# Shaping a nanobody against a bacterial phosphatase

The target is a serine/threonine protein phosphatase from Alphaproteobacteria.

Target sequence: MLYVIGDIHGYFDKLMTLMEHCRAHAGTCGERARFVLLGDYVDRGPDSKSVLAYLAGSPPGVEAIRGNHEQMMLNALDDADADVLWRHNGGEETLASYGASTVRGVPDDHLEMLRRLPLFIDDGLRLFVHAGIDPADPAARNAKILLWTRKHPLDAAILPRFIVHGHTPTSDQKPDLRPNRLNLDTGAGYGRALTAGVFNENGKTPLGFIDNAGEYVANCQNCCAPAGYSAQ

Starting nanobody, numbered sequentially along the chain: QVQLQESGGGLVQAGGSLRLSCAASGSIDNIEAYGWYRQAPGKQRELVAHSKIGRPPYYADSVKGRFTISRDNAKNTVYLQMNSLKPEDTAVYYCNAIYYGDDRGYQLYWGQGTQVTVSS

Structure prediction before any mutation:
Amino acid sequence: MLYVIGDIHGYFDKLMTLMEHCRAHAGTCGERARFVLLGDYVDRGPDSKSVLAYLAGSPPGVEAIRGNHEQMMLNALDDADADVLWRHNGGEETLASYGASTVRGVPDDHLEMLRRLPLFIDDGLRLFVHAGIDPADPAARNAKILLWTRKHPLDAAILPRFIVHGHTPTSDQKPDLRPNRLNLDTGAGYGRALTAGVFNENGKTPLGFIDNAGEYVANCQNCCAPAGYSAQ
Amino acid sequence: QVQLQESGGGLVQAGGSLRLSCAASGSIDNIEAYGWYRQAPGKQRELVAHSKIGRPPYYADSVKGRFTISRDNAKNTVYLQMNSLKPEDTAVYYCNAIYYGDDRGYQLYWGQGTQVTVSS
Repeated sequence: MLYVIGDIHGYFDKLMTLMEHCRAHAGTCGERARFVLLGDYVDRGPDSKSVLAYLAGSPPGVEAIRGNHEQMMLNALDDADADVLWRHNGGEETLASYGASTVRGVPDDHLEMLRRLPLFIDDGLRLFVHAGIDPADPAARNAKILLWTRKHPLDAAILPRFIVHGHTPTSDQKPDLRPNRLNLDTGAGYGRALTAGVFNENGKTPLGFIDNAGEYVANCQNCCAPAGYSAQ
Repeated sequence: QVQLQESGGGLVQAGGSLRLSCAASGSIDNIEAYGWYRQAPGKQRELVAHSKIGRPPYYADSVKGRFTISRDNAKNTVYLQMNSLKPEDTAVYYCNAIYYGDDRGYQLYWGQGTQVTVSS
């Protein structure tokens, strides 16, 4: 069972609680949980340090991609204007969680983990990306578009991958499921719920959604992931 | 393009007050944040305050409680009210603006600076 988590923004307790609910749900389906995290681990929230420490420990069954906030944090190392941009976007809260006055006060193993984060994960069915893709050229992998875009394909567009992304908070603070994409940024960084999309290993579209309060909303009837699709 | 024009600097006695203004013009609709920075002779430019639309202002510890950032949207002007001024507040003060592009990332615009001198 695959669980895909939207923008975390320094809410370590929401992340841990949500992952516990996801593992419990996978257990009720007779399956193991694995996770894909969609970026934006830092900034705004109170505990970016603990989120990065968790990821730096290489937790089993957890994959993470880079968000635009991780890129801004990395850019702040060597560029004074980038530091300005980062601090305006919540970098001060990240620094406060480390007790640091500059990004150079962040442990080197945390910074090196951030540098190794990929910009996307492509599993042949789904594309996991922080912000989205270029609707005019869906095969392109331009870093600025993958990290920053707020423009998305029309619902009628046929894509070779189902796009799973965050970055742009949804207007109703709920997952935004479209024919060709899912937005999981439900506004955790703004005090709202942290949300996971629930997927079969070989299914394009989500089975349902779980939030950090443990509320499950099914997208289909009787939709625990049956072992017959996972092929063991 | 964004253009920023600072004004209101000058010479003031310690314990006095000044109000800096920063008038913004050009493509201002996509500005997400304004900030004030300062640079003393021989030092690096440092953050004083920033204001994001829809967020509480942030202040550096050295100015917290003494300085206030505010906006007048009708005039497209950002202010820095500086009270209880100290000689160590002596610097060139710079306004900046952060412009947010859809898929191009951020752009940062700076004003020309205005001198503030606080005499003991």

All structures and effects on binding here are computational predictions, not measurements.

## The CDR3 loop

Round 1. Do R104V and Y106Q together help, hurt or make no difference?

Result: They help, by prediction. In the binder's CDR3, Arg104 only grazes the target's Lys144, whereas Val104 hydrogen-bonds to it through the backbone. Gln106 gives up Tyr106's contact with the target's Met72 but still lies against Leu85 and Trp148 and keeps the hydrogen bond to Asn89. Nearby, the binder's Asp102 gains contacts with the target's Thr149 and Arg150 backbone. Removing a positive charge near a lysine may contribute, though neither change is tested alone. Both enter the working design.

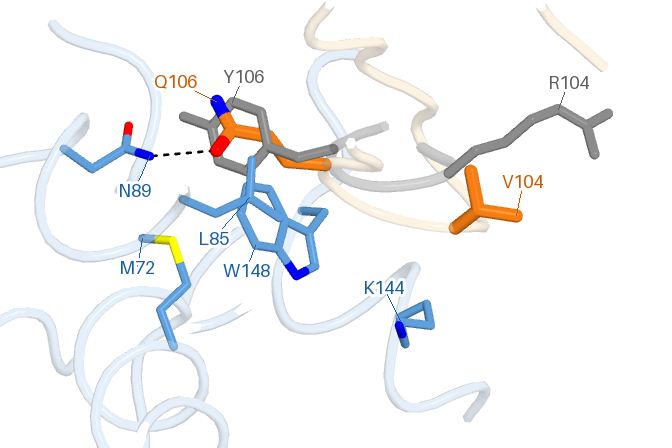
R104V and Y106Q, with old side chains in gray, new ones in orange, and the target's Met72, Leu85, Asn89, Lys144 and Trp148 in blue. Only one of the repeated predictions is pictured each time, with dashes for its possible hydrogen bonds; the text follows the consensus of the predictions, so the two can differ.

Round 2. Is the variant with Y100H and D102N a stronger binder?

Result: No, it is predicted to be weaker. The binder's Tyr100 rests on the target's Trp148 and Arg150 and hydrogen-bonds to Arg150, His167 and the Trp148 backbone. The shorter His100 keeps the packing but bonds only to Arg150. Neutral Asn102 loses Asp102's salt bridge to the target's Lys151, along with its hold on Thr149 and Arg150. The binder's Asp103 takes over the bridge, apparently without making up the loss. Both changes are dropped.

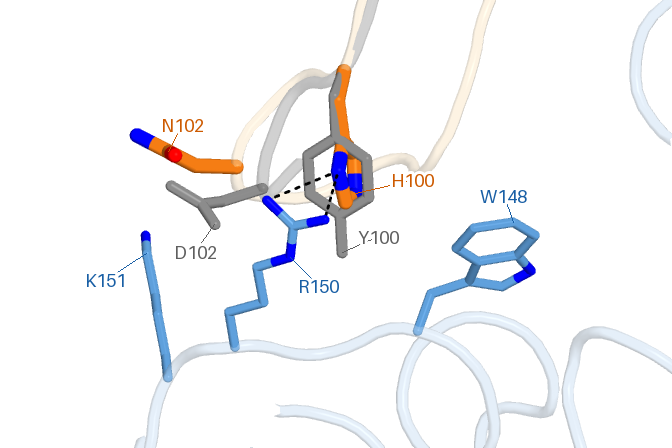
Y100H and D102N near the target's Trp148, Arg150 and Lys151, with the old binder laid onto the new pose.

Round 3. Is the Y100I variant stronger or weaker than the working design?

Result: Weaker, as modelled. Isoleucine has neither a flat ring nor a hydroxyl, and it merely brushes the target's Arg150, losing the tyrosine's packing and hydrogen bonds. The binder's Asp102 also loses its salt bridge and backbone bond, suggesting that Tyr100 helps seat this stretch of CDR3. The tyrosine stays.

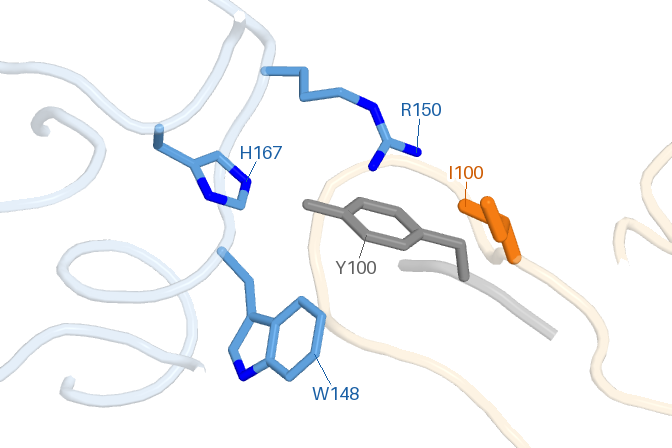
Y100I beside the target's Trp148, Arg150 and His167.

Round 4. Would Y100M with G105Y make the binder better?

Result: Probably not; the prediction is worse. Flexible Met100 finds no lasting contact where the tyrosine is well anchored. Tyr105, like the glycine it replaces, only skims the target's Lys144, so its bulk adds little. The salt bridge from the binder's Glu32 to the target's Arg150 also disappears. Neither change is kept.

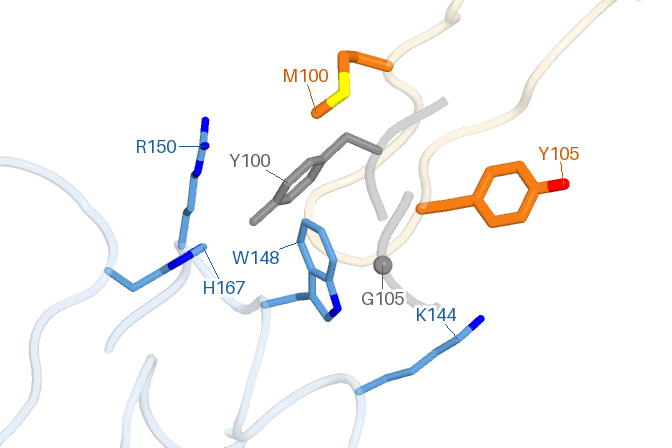
Y100M and G105Y with the target's Lys144, Trp148, Arg150 and His167.

## Around the target's His88 and Arg150

Round 5. Would K52Y give a stronger or a weaker candidate for binding?

Result: Stronger, the prediction suggests. In CDR2, Lys52 leans on the target's His88, while Tyr52 lies against Asn89 and hydrogen-bonds to it. A ring with a polar tip seems to suit these polar residues. The binder also gains hydrogen bonds from His50 to the target's Arg87 backbone and from Asn96 to the target's His88, although its Asp102 loses several contacts. K52Y joins the working design.

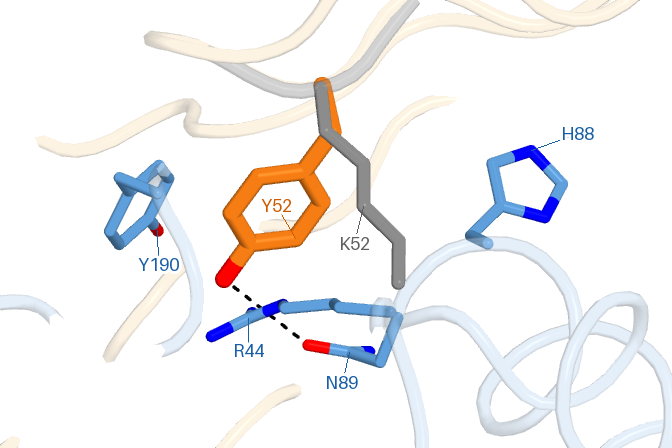
K52Y near the target's Arg44, His88, Asn89 and Tyr190, with the old binder laid onto the new pose.

Round 6. How do Y34D and G35D rate: helpful, harmful or neutral?

Result: Harmful, as computed. The CDR1 residues Tyr34 and Gly35 hardly reach the target's His88, and the aspartates do no better. The binder's Asp102 recovers its contacts, but its Tyr52 leaves the target's Asn89 and its His50 loses the bond to Arg87. Added charges here may disturb the support for CDR2. The pair is discarded.

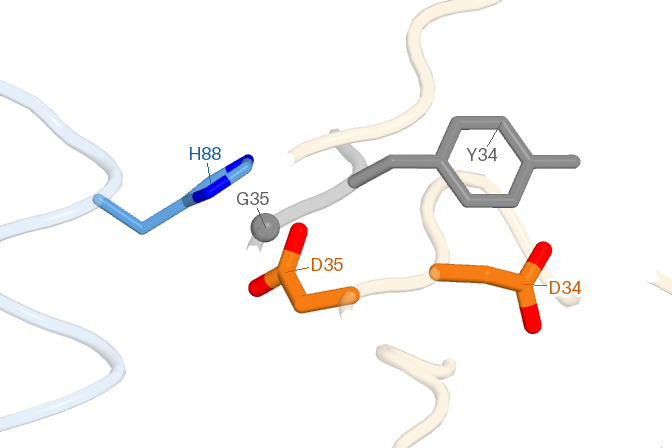
Y34D and G35D by the target's His88.

Round 7. Does Y100K make a stronger binder?

Result: No, it is predicted to be much weaker. Lys100 still touches the target's Arg150, but sets one positive charge beside another and forfeits Tyr100's hydrogen bonds to His167 and the Trp148 backbone. The binder's Glu32 loses its salt bridge to Arg150 too. Repulsion on top of the missing ring and hydroxyl plausibly explains the large drop. Tyr100 remains.

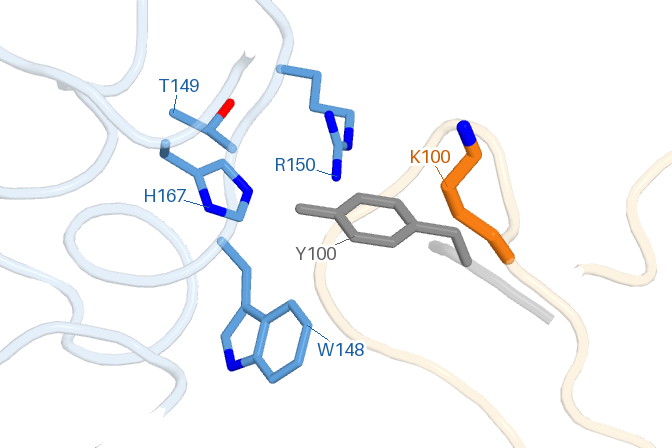
Y100K among the target's Trp148, Thr149, Arg150 and His167.

Round 8. With I53W and Y58W, is the binder stronger or weaker than the working design?

Result: Far weaker in the prediction. CDR2 position 53 stays clear of the target either way, and Trp58 rests against the target's Glu92 just as Tyr58 does. The contacts do not explain so large a loss. Both tryptophans are left behind.

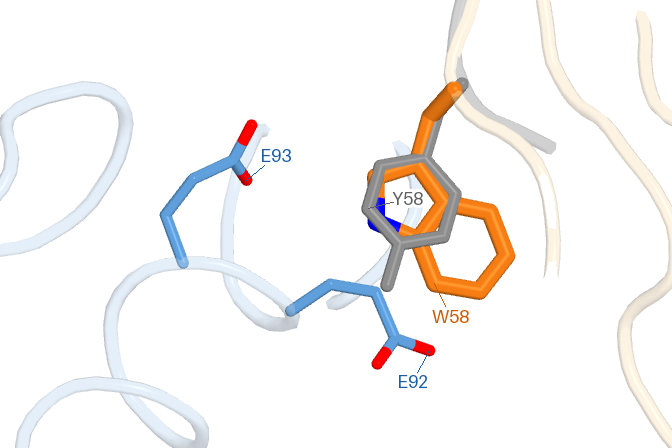
Y58W next to the target's Glu92 and Glu93.

## The tip of CDR3

Round 9. Would D102E and D103R improve the binder?

Result: Probably, yes, going by the prediction. In the working design, Asp102 simply lies against the target's Lys151. The longer Glu102 keeps that contact and hydrogen-bonds to Thr149 and the Arg150 backbone. Asp103 makes only glancing contact with the target's Lys144 and Ile145, whereas Arg103 settles against Ile145 and forms a salt bridge with Asp134.

Extra reach and a complementary charge probably both matter, but their shares cannot be separated. The gain comes even though the binder's Tyr100 loses its packing with the target's Trp148 and its bond to His167. Both changes are carried forward.

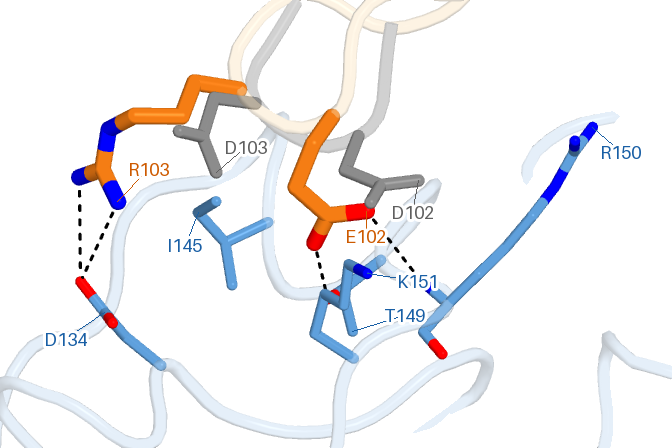
D102E and D103R with the target's Asp134, Ile145, Thr149, Arg150 and Lys151.

## CDR2 and neighbouring CDR1

Round 10. Would I53T with P57L be a stronger or a weaker candidate?

Result: Weaker, it seems from the model. Neither CDR2 position holds onto the target before or after. Yet the binder's His50 loses its bond to the target's Arg87 backbone, and its Tyr58 parts from the target's Glu92. An indirect effect on loop shape is plausible, since proline restrains the backbone. The working design stands.

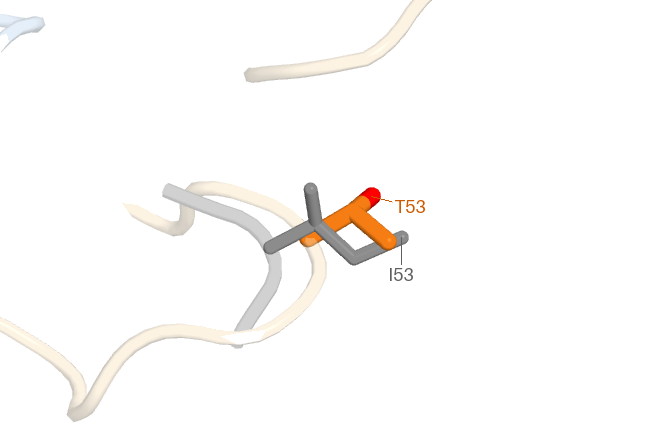
I53T, with no target residue close enough to be drawn.

Round 11. Do A33L and Y58K help, hurt or leave things level?

Result: They are predicted to hurt. Leu33 in CDR1 meets the target's His88 more fully than alanine does. Lys58, however, loses Tyr58's contact with the target's Glu92 and forms no salt bridge despite its opposite charge. The binder's His50 and Tyr52 also lose their hydrogen bonds to the target's Arg87 and Asn89. Neither change is adopted.

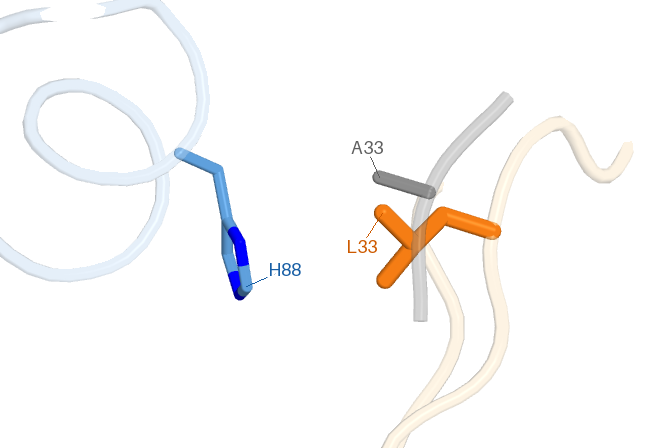
A33L beside the target's His88.

Round 12. Is the variant with A33L and R55F a stronger binder?

Result: No, its computed binding is much weaker. The binder's Arg55 forms a salt bridge with the target's Glu93, despite sitting near the like-charged Arg44. Phe55 makes no stable contact. Leu33 again presses on the target's His88 and contacts around it rearrange, with the same His50 and Tyr52 bonds lost as in round 11. The larger side chain may be crowding this patch. Both changes are set aside.

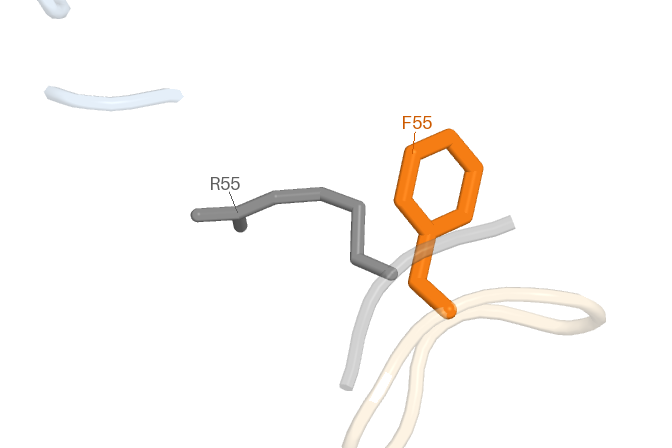
R55F, with the old binder laid onto the new pose and no target residue near enough to draw.

Round 13. Do R55F and P57L leave the binder stronger or weaker than the working design?

Result: Much weaker, as predicted by the model. Phe55 trades the salt bridge to the target's Glu93 for contact with Tyr190, and Leu57 stays off the target, as proline does. The binder's His50 loses its backbone bond, and its Tyr52 no longer nestles against the target's His88 and Asn89. CDR2 appears less well seated, and the pair is not retained.

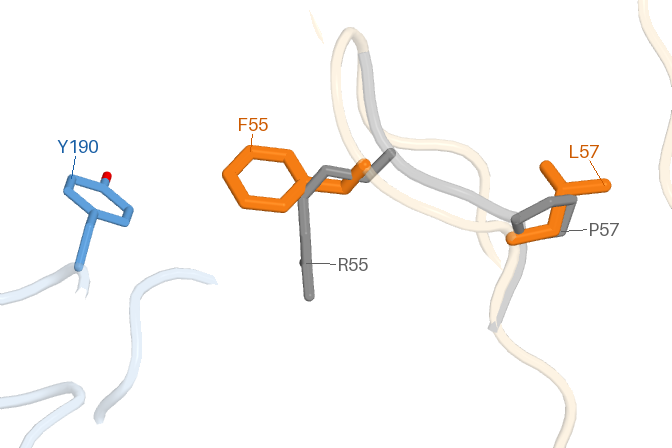
R55F and P57L with the target's Tyr190.

Round 14. Would R55F alone make the binder better?

Result: Probably not; it looks worse in the prediction. Phe55 lies against the target's Arg44 and Tyr190 and removes the like-charge pairing, but cannot form the salt bridge to Glu93. That bridge seems to be worth more. The drop is smaller than in rounds 12 and 13, suggesting that A33L and P57L each add harm alongside Phe55. Arg55 stays.

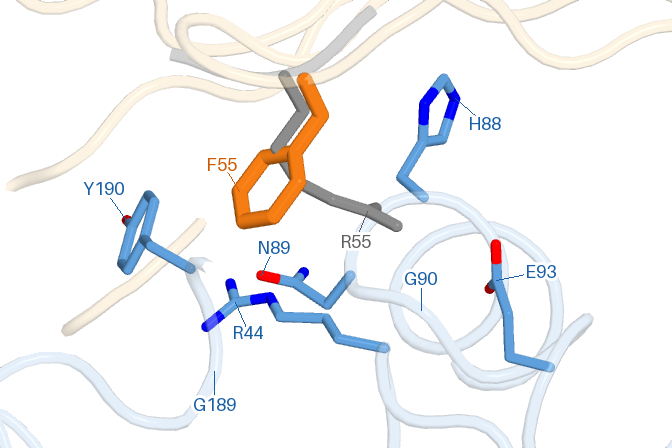
R55F among the target's Arg44, His88, Asn89, Glu93 and Tyr190.

## The whole interface

The best design comes from round 9 and carries K52Y, D102E, D103R, R104V and Y106Q. Its modelled interface is confident, and it is predicted to bind far better than the starting nanobody.

Final sequence: QVQLQESGGGLVQAGGSLRLSCAASGSIDNIEAYGWYRQAPGKQRELVAHSYIGRPPYYADSVKGRFTISRDNAKNTVYLQMNSLKPEDTAVYYCNAIYYGERVGQQLYWGQGTQVTVSS

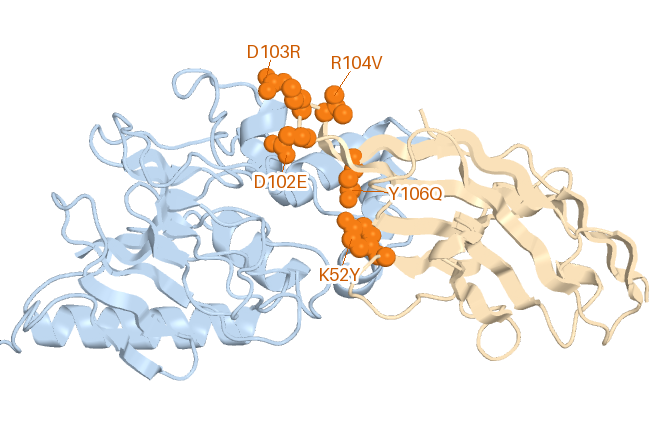
The final complex, with the target in pale blue, the binder in pale orange, and side chains that differ from the start as orange spheres.

What does this target want from a binder?

Along the target's Trp148 to Lys151 stretch, the predictions favor tyrosine at binder position 100, whose ring and hydroxyl no tested substitute matches, with Glu32 pairing with the target's Arg150. They also favor long charged side chains together at 102 and 103: glutamate reaching the target's Thr149 and arginine reaching Asp134. Val104 and Gln106 are favored as a pair, with the glutamine bonding to the target's Asn89.

From the target's Arg87 to Glu93, the models favor hydrogen bonding by the binder's His50, Tyr52 and Asn96, a tyrosine at 58, and a positive Arg55 facing Glu93. The binder's Tyr37, Ile98, Leu108 and Trp110 supply aromatic and hydrophobic cover around the target's Asp81, Val84 and Leu85, though no round tests them.

The predictions argue against replacing the binder's Tyr100, above all with a positive lysine, and against trading Arg55 for phenylalanine. On the evidence of paired changes, they also disfavor bulk at 33, acids at 34 and 35, and the substitutions tried at 53, 57 and 58, even where those positions scarcely meet the target.